# Fitting a minibinder to a bacterial DUF985 protein

The surface in question belongs to a bacterial DUF985 domain-containing protein. It is a patch of strands, loops and a little helix, where prolines and aromatic rings lie alongside charged side chains. An 86-residue minibinder covers it, mainly with four strands.

Target sequence: MSAMRARELIDSLKLQPHPEGGWYSEVFRSSASVTPADGRASRSALTSIYFLLEAGQHSRWHRVLSDEVWVHLEGVPLALWTCDAAMRTAPAHVRLGPVDAHGTRPQHVVPAGQWQAARPIQGHSSGDYTLVACMVGPGFDFADFSMVPPDSDEAASMRHHWPELAGML

Starting binder sequence: EIRYVAFEGEYLSIFVEVYPQGDKVRVNALAILNDSSKEKAYKKTVNSEDEADEVLEKIKKYVDDYDESGGKNYDDSELKELMKNR

Co-folded model of the target and the binder:
Amino acid sequence: MSAMRARELIDSLKLQPHPEGGWYSEVFRSSASVTPADGRASRSALTSIYFLLEAGQHSRWHRVLSDEVWVHLEGVPLALWTCDAAMRTAPAHVRLGPVDAHGTRPQHVVPAGQWQAARPIQGHSSGDYTLVACMVGPGFDFADFSMVPPDSDEAASMRHHWPELAGML
Amino acid sequence: EIRYVAFEGEYLSIFVEVYPQGDKVRVNALAILNDSSKEKAYKKTVNSEDEADEVLEKIKKYVDDYDESGGKNYDDSELKELMKNR
């Protein structure tokens, strides 16, 4: 059932592979334009996507130069990690999902320039998936997107200090 | 309406977004070398969806050609030229 549901979502929402992993589709791109104060070229004021991770998939360590809001919509809770740009401080961990007594919340903001990675929290089914919305402001552009280079000091630091999270590099 | 196309080769993947912008069409692409995760973004503005389809076909060919090469000696000169505004 869970694997069938993930397939239904991919088809009905017309999701496509994303560079970070998983599947996405852009829901909204504002016609309003802003010029970020950090020297970037003009951007849409806001973009929003659906983003889906199937069982066994993850969002690879990546960063965006704008703030990103994650909102849990459907499926199992999502583990989301964030880390400073140098990857020298222990990654922070949040659990996205329906509100519970253990700190699970449906919404989290990743500030511009922080590294982020995510994966569905393993459940009891091989078909566990997570569907989220991701909103980016100023709006998403591929020029603002980076992954961690494998030969970088950041990647070496992650592998050394937090090897359990290095699988999402 | 926004279109997304992923051309996922063995050694190179190119992710493309195509959307209207005024009376023109924007083609945004992100090329990623699969082994190194090195990435580069490209933008092109064309006059119609048909022209965008032509660009998509050429991007597909570019990825397929790199697969046929065995993933050796990557050089994005052809992709840069394809994505250059006139």

All structures and binding outcomes here are computed rather than measured, so they may be mistaken. Each round makes one or more replacements in the binder and compares the result with the baseline, meaning the best design so far.

## The strands facing target Pro17, Pro19 and Phe142

Round 1 is p.Glu8Lys, a charge reversal on strand 1, where the glutamate rests against target Pro17. Predicted binding is essentially unchanged, and Glu8 stays. The lysine only grazes Pro17, which suggests that neither this contact nor the sign of the charge matters much.

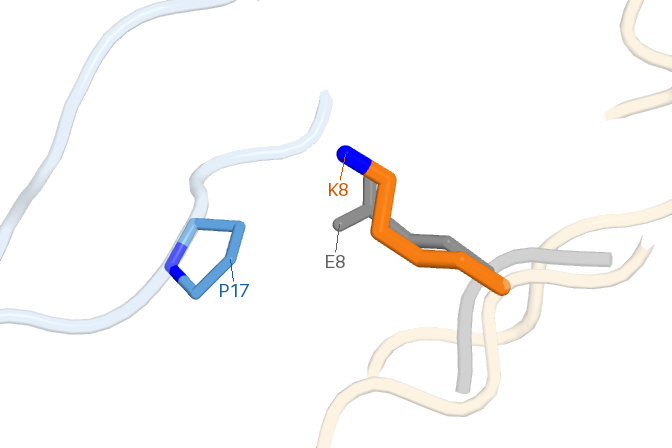
Binder p.Glu8Lys beside target Pro17, with the old side chain in gray, the new one in orange and the target in blue. These views use one predicted model apiece and draw its polar contacts as dashes; the text counts only contacts that most of the models share.

Round 2, p.Asn28Ala, shortens a strand 3 residue that brushes target Asp141 and Phe142. The variant outperforms the baseline in silico and takes its place. Ala28 keeps just a faint contact with Phe142. No new interaction explains the gain, but a methyl group may be cheaper to place beside a phenyl ring than an amide that needs water or hydrogen-bond partners.

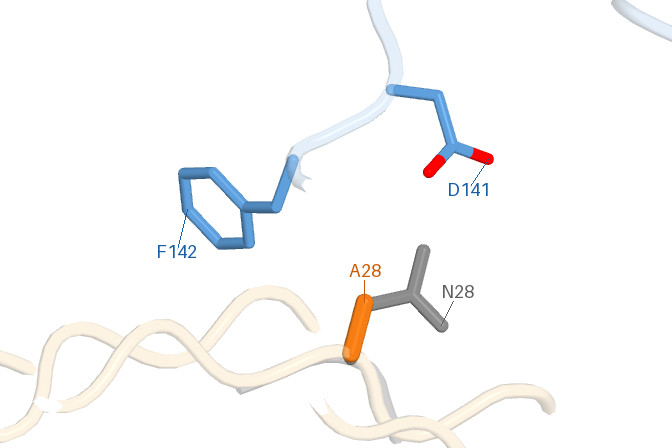
Binder p.Asn28Ala with target Asp141 and Phe142.

In round 3, p.Phe15Leu replaces a strand 2 ring lying against target Pro17, His18 and Pro19. The model rates the two designs about equally, so Phe15 is retained. Leucine meets target Pro19 and Phe142, while binder Tyr4 loses its packing with target Ser25 and Glu26, and binder Ala6 with Pro17. The new hydrophobic contact may offset those losses.

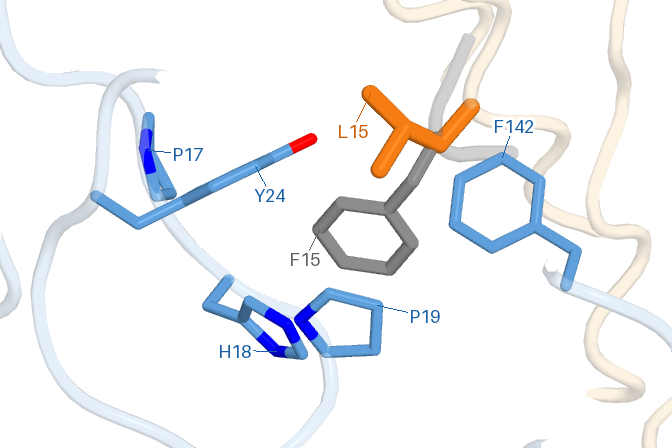
Binder p.Phe15Leu among target Pro17, His18, Pro19, Tyr24 and Phe142.

Round 4 tries p.Leu30Asn on strand 3, where leucine nestles against target Pro19, Phe142 and Phe145. This design is predicted to bind far worse and is dropped. The model cannot place it reliably, so there are no new contacts to read. Asparagine is close to leucine in size, making polarity within a hydrophobic cluster the likely problem.

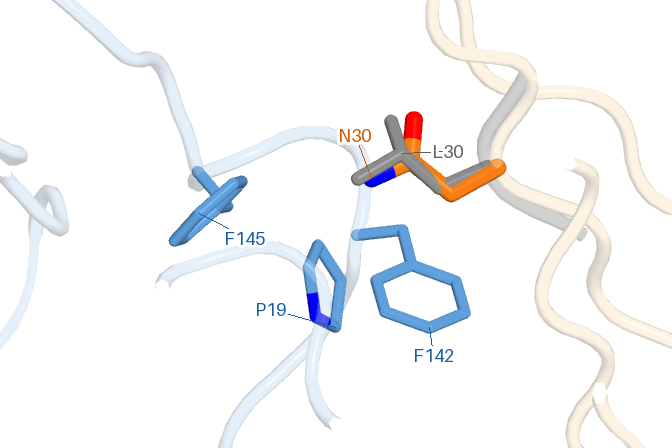
Binder p.Leu30Asn, overlaid on the earlier design's pose, with target Pro19, Phe142 and Phe145.

## Around target Arg29 and Asp141

Round 5 is p.Tyr19Lys, at a strand 2 tyrosine that leans on target Arg29. It underperforms by a wide margin in silico, and Tyr19 remains. The lysine puts a positive charge near Arg29, and binder Glu17 loses its salt bridge to that arginine. Repulsion and lost packing probably outweigh a new salt bridge between binder Arg26 and target Asp141.

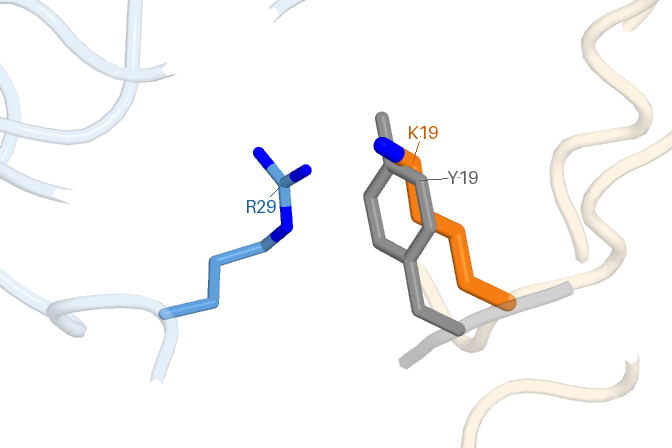
Binder p.Tyr19Lys next to target Arg29.

Round 6 moves to strand 4 with p.Lys43Tyr. The lysine forms a salt bridge with target Asp141 but also sits near the positive target Arg43. By the model, the variant is less likely to bind, so it is set aside. Tyrosine lies against target Asp141 and Ala143, hydrogen bonding to the former and to the backbone of the latter, while binder Arg26 pairs with Asp141. These attractive-looking contacts do not explain the decline.

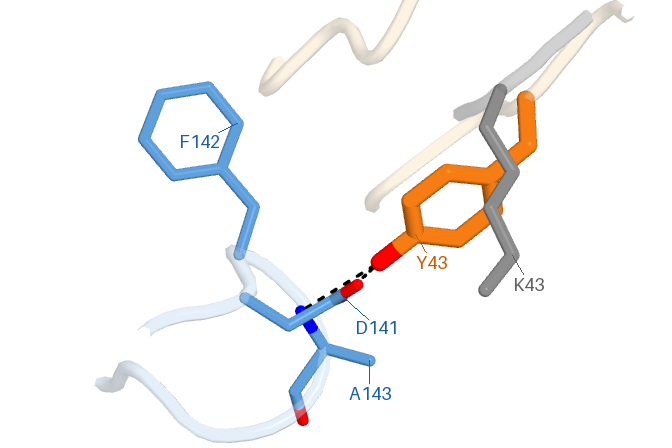
Binder p.Lys43Tyr with target Asp141, Phe142 and Ala143.

## Binder strand 3 and the loop beyond it

Round 7 combines p.Leu30Tyr + p.Ile32Phe. Both original residues touch target Pro19, with Leu30 also reaching Phe142 and Phe145, and Ile32 reaching Met147. Predicted binding is much worse, and neither replacement is kept. No dependable bound arrangement emerges. The larger rings may crowd this surface, although their separate effects are unknown.

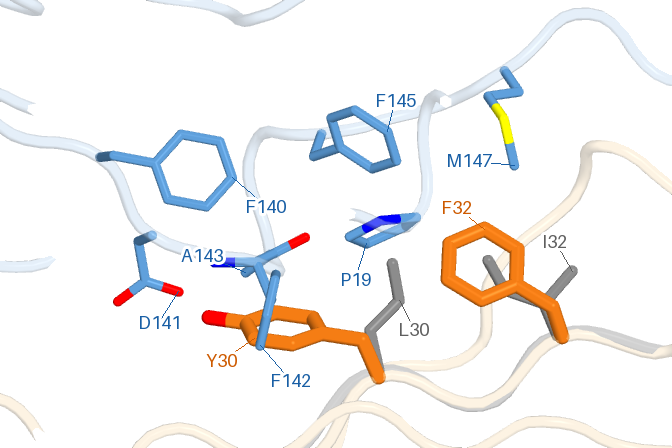
Binder p.Leu30Tyr + p.Ile32Phe, overlaid on the earlier design's pose, near target Pro19, Phe142, Phe145 and Met147.

In round 8, p.Ser36Gly removes a loop side chain in glancing contact with target Pro150. The design is predicted to bind better, so Gly36 joins Ala28 in the baseline. Glycine still only skims Pro150, and binder Ser37 stops packing against it. The contacts offer no clear explanation; perhaps glycine's backbone freedom lets the loop relax.

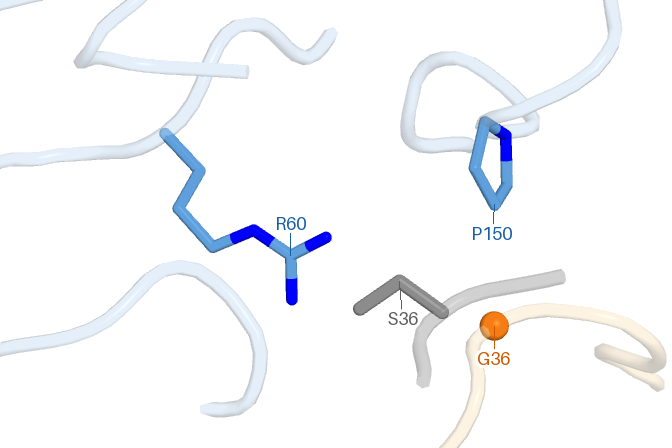
Binder p.Ser36Gly with target Arg60 and Pro150.

Round 9, p.Ala28Arg + p.Gly36Pro, changes residues that lightly touch target Phe142 and Pro150, respectively. The pair is far less likely to bind, by the model, and the baseline stands. Its position on the target is uncertain. Arginine could bring too much bulk and charge beside Phe142, proline could strain the loop, or both.

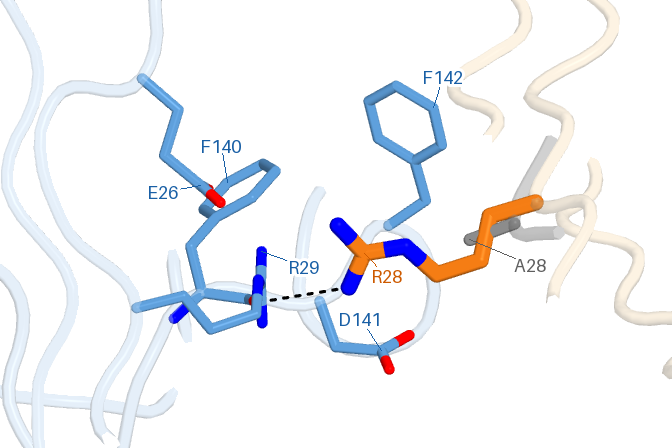
Binder p.Ala28Arg among target Glu26, Arg29, Phe140, Asp141 and Phe142.

## Binder strand 2 and its neighbors

Round 10 tests p.Phe15Arg, at the ring covering target Pro17, His18 and Pro19. It heavily underperforms in silico and is discarded. The model finds no convincing complex. Since leucine is tolerated here, the position seems to need hydrophobic character more than aromaticity, and a charged guanidinium group supplies that poorly.

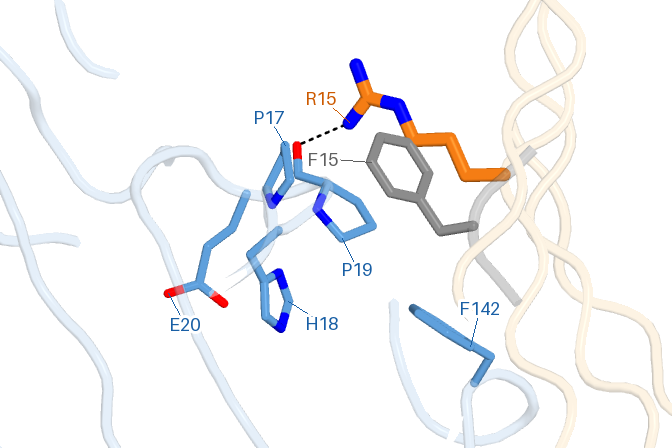
Binder p.Phe15Arg with target Pro17, His18, Pro19, Glu20 and Phe142.

Round 11 is p.Phe15Tyr + p.Glu39Asp. Phe15 covers the same target stretch, while Glu39, on strand 4, rests on target Ser146 and hydrogen bonds to the Met147 backbone. The combination is predicted to bind worse and is not carried forward. Tyrosine preserves the ring's contacts, but the shorter aspartate loses the hydrogen bond and scarcely reaches either partner. The cost could come from the shifted carboxylate or from the added hydroxyl.

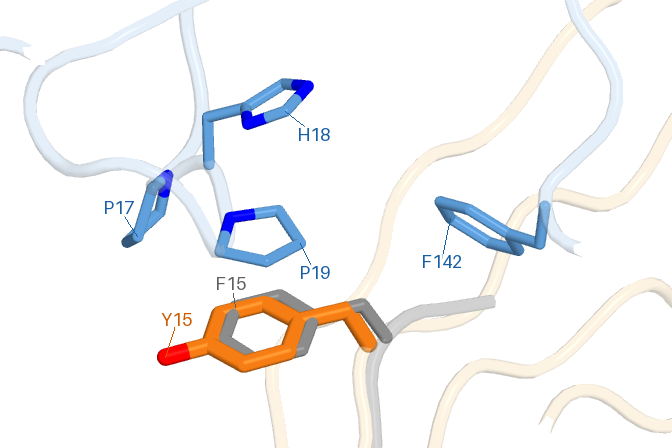
Binder p.Phe15Tyr against target Pro17, His18, Pro19 and Phe142.

Round 12 brings p.Glu17Leu + p.Leu30Pro. On strand 2, Glu17 hydrogen bonds to target Tyr24, pairs with Arg29 and touches Phe142, though it lies near the like-charged Glu26. Binder Leu30 contacts target Pro19, Phe142 and Phe145. The model makes binding much less likely, so both originals stay. It yields no trustworthy placement. Leucine cannot make glutamate's polar bonds and proline tends to disrupt strands, so either could be responsible.

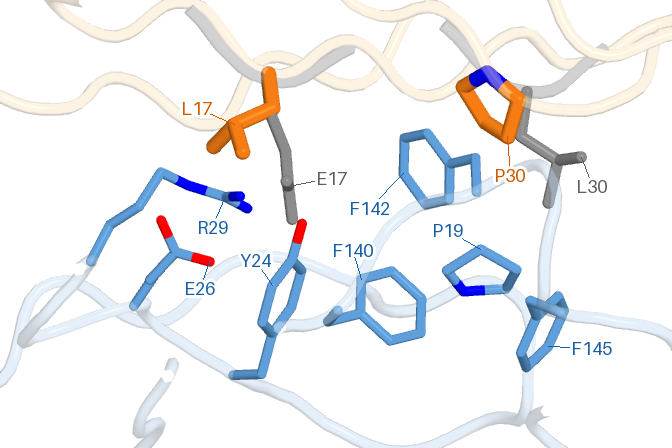
Binder p.Glu17Leu + p.Leu30Pro, overlaid on the earlier design's pose, near target Pro19, Tyr24, Arg29, Phe142 and Phe145.

## Binder strands 1 and 4

Round 13 pairs p.Tyr4Val + p.Glu49Tyr. In this baseline, Tyr4 on strand 1 lies against target Gln16 and Ser25, while Glu49 in helix 1 has no lasting target contact. The variant strongly outperforms in silico, and both replacements enter the baseline. Val4 sits against target Gln16 and Tyr24, and Tyr49 makes no consistent contact. Valine suits strands and may fit more neatly here, but an indirect contribution from the helix cannot be excluded.

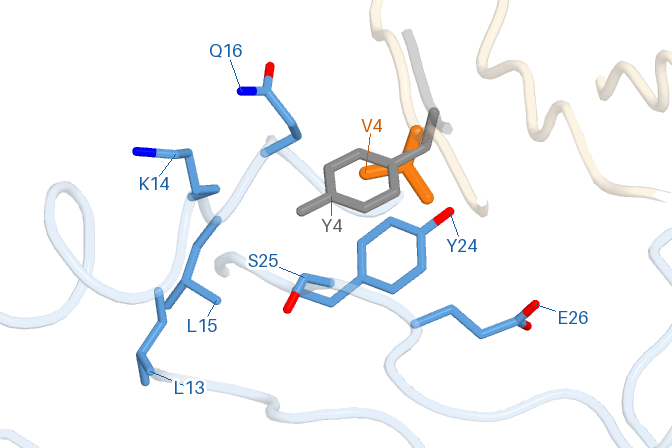
Binder p.Tyr4Val with nearby target residues, including Gln16, Tyr24, Ser25 and Glu26.

Round 14, p.Glu39Thr, replaces the glutamate that meets target Ser146 and the Met147 backbone. Predicted binding holds about level, and Glu39 is kept. Threonine has no persistent contact with the target, so those interactions appear dispensable. That also cautions against blaming round 11 simply on the lost hydrogen bond.

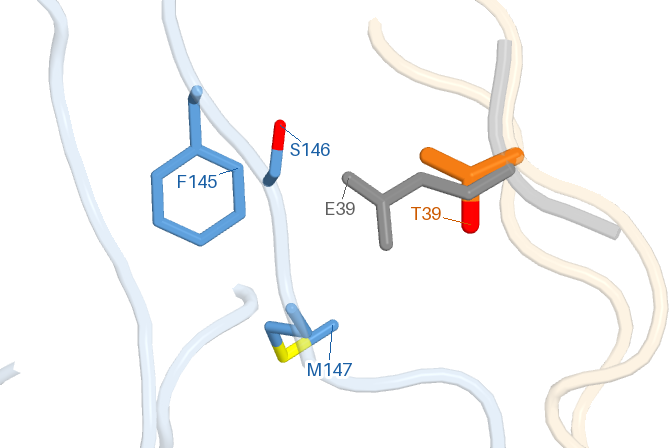
Binder p.Glu39Thr beside target Phe145, Ser146 and Met147.

Round 15 is p.Lys43Gln, neutralizing the lysine that pairs with target Asp141 near target Arg43. The result is roughly a tie in silico, leaving Lys43 in place. Glutamine does not steadily engage the target, but binder Arg26 forms a salt bridge with Asp141. That substitute pairing, along with less repulsion from Arg43, may balance the loss.

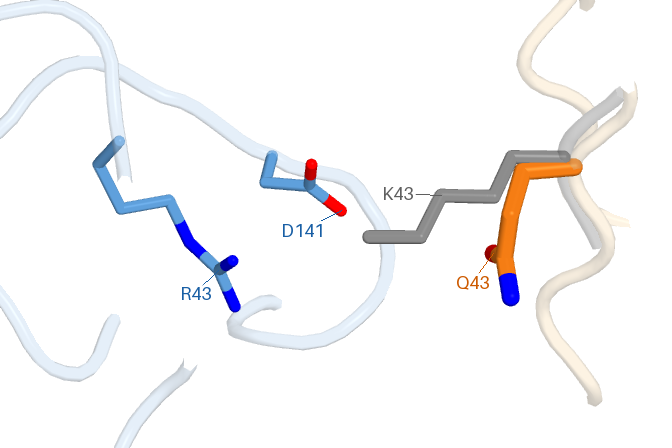
Binder p.Lys43Gln with target Arg43 and Asp141.

## The interface as a whole

The best design in the series comes from round 13 and carries p.Tyr4Val + p.Asn28Ala + p.Ser36Gly + p.Glu49Tyr. It is predicted to bind far better than the start, with a confidently modelled interface.

Final binder sequence: EIRVVAFEGEYLSIFVEVYPQGDKVRVAALAILNDGSKEKAYKKTVNSYDEADEVLEKIKKYVDDYDESGGKNYDDSELKELMKNR

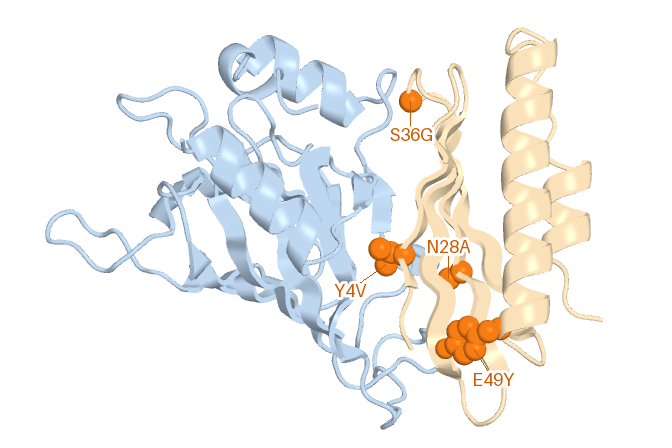
The final complex, with the target in pale blue, the binder in pale orange and side chains that differ from the start as orange spheres.

The predictions favor hydrophobic cover over target Pro17, Pro19, Phe142 and Phe145. On the binder, that means phenylalanine or leucine at 15, leucine at 30 and isoleucine at 32, with a small alanine at 28. Beside this cluster, binder Tyr19 lies against target Arg29, and binder Glu17 links target Arg29 and Tyr24. The evidence for positions 17 and 32 comes only from contacts and paired replacements.

The model also prefers glycine at binder position 36, and Val4 together with Tyr49. Binder positions 8, 39 and 43 are more forgiving, accepting lysine, threonine and glutamine, respectively.

The predictions argue against a polar side chain at binder position 30, positive charge at 15 or 19, and tyrosine at 43. They also disfavor Tyr15 with Asp39, aromatic rings at both 30 and 32, Arg28 with Pro36, and Leu17 with Pro30. Overall, they favor a snug nonpolar center with compatible charge around target Arg29.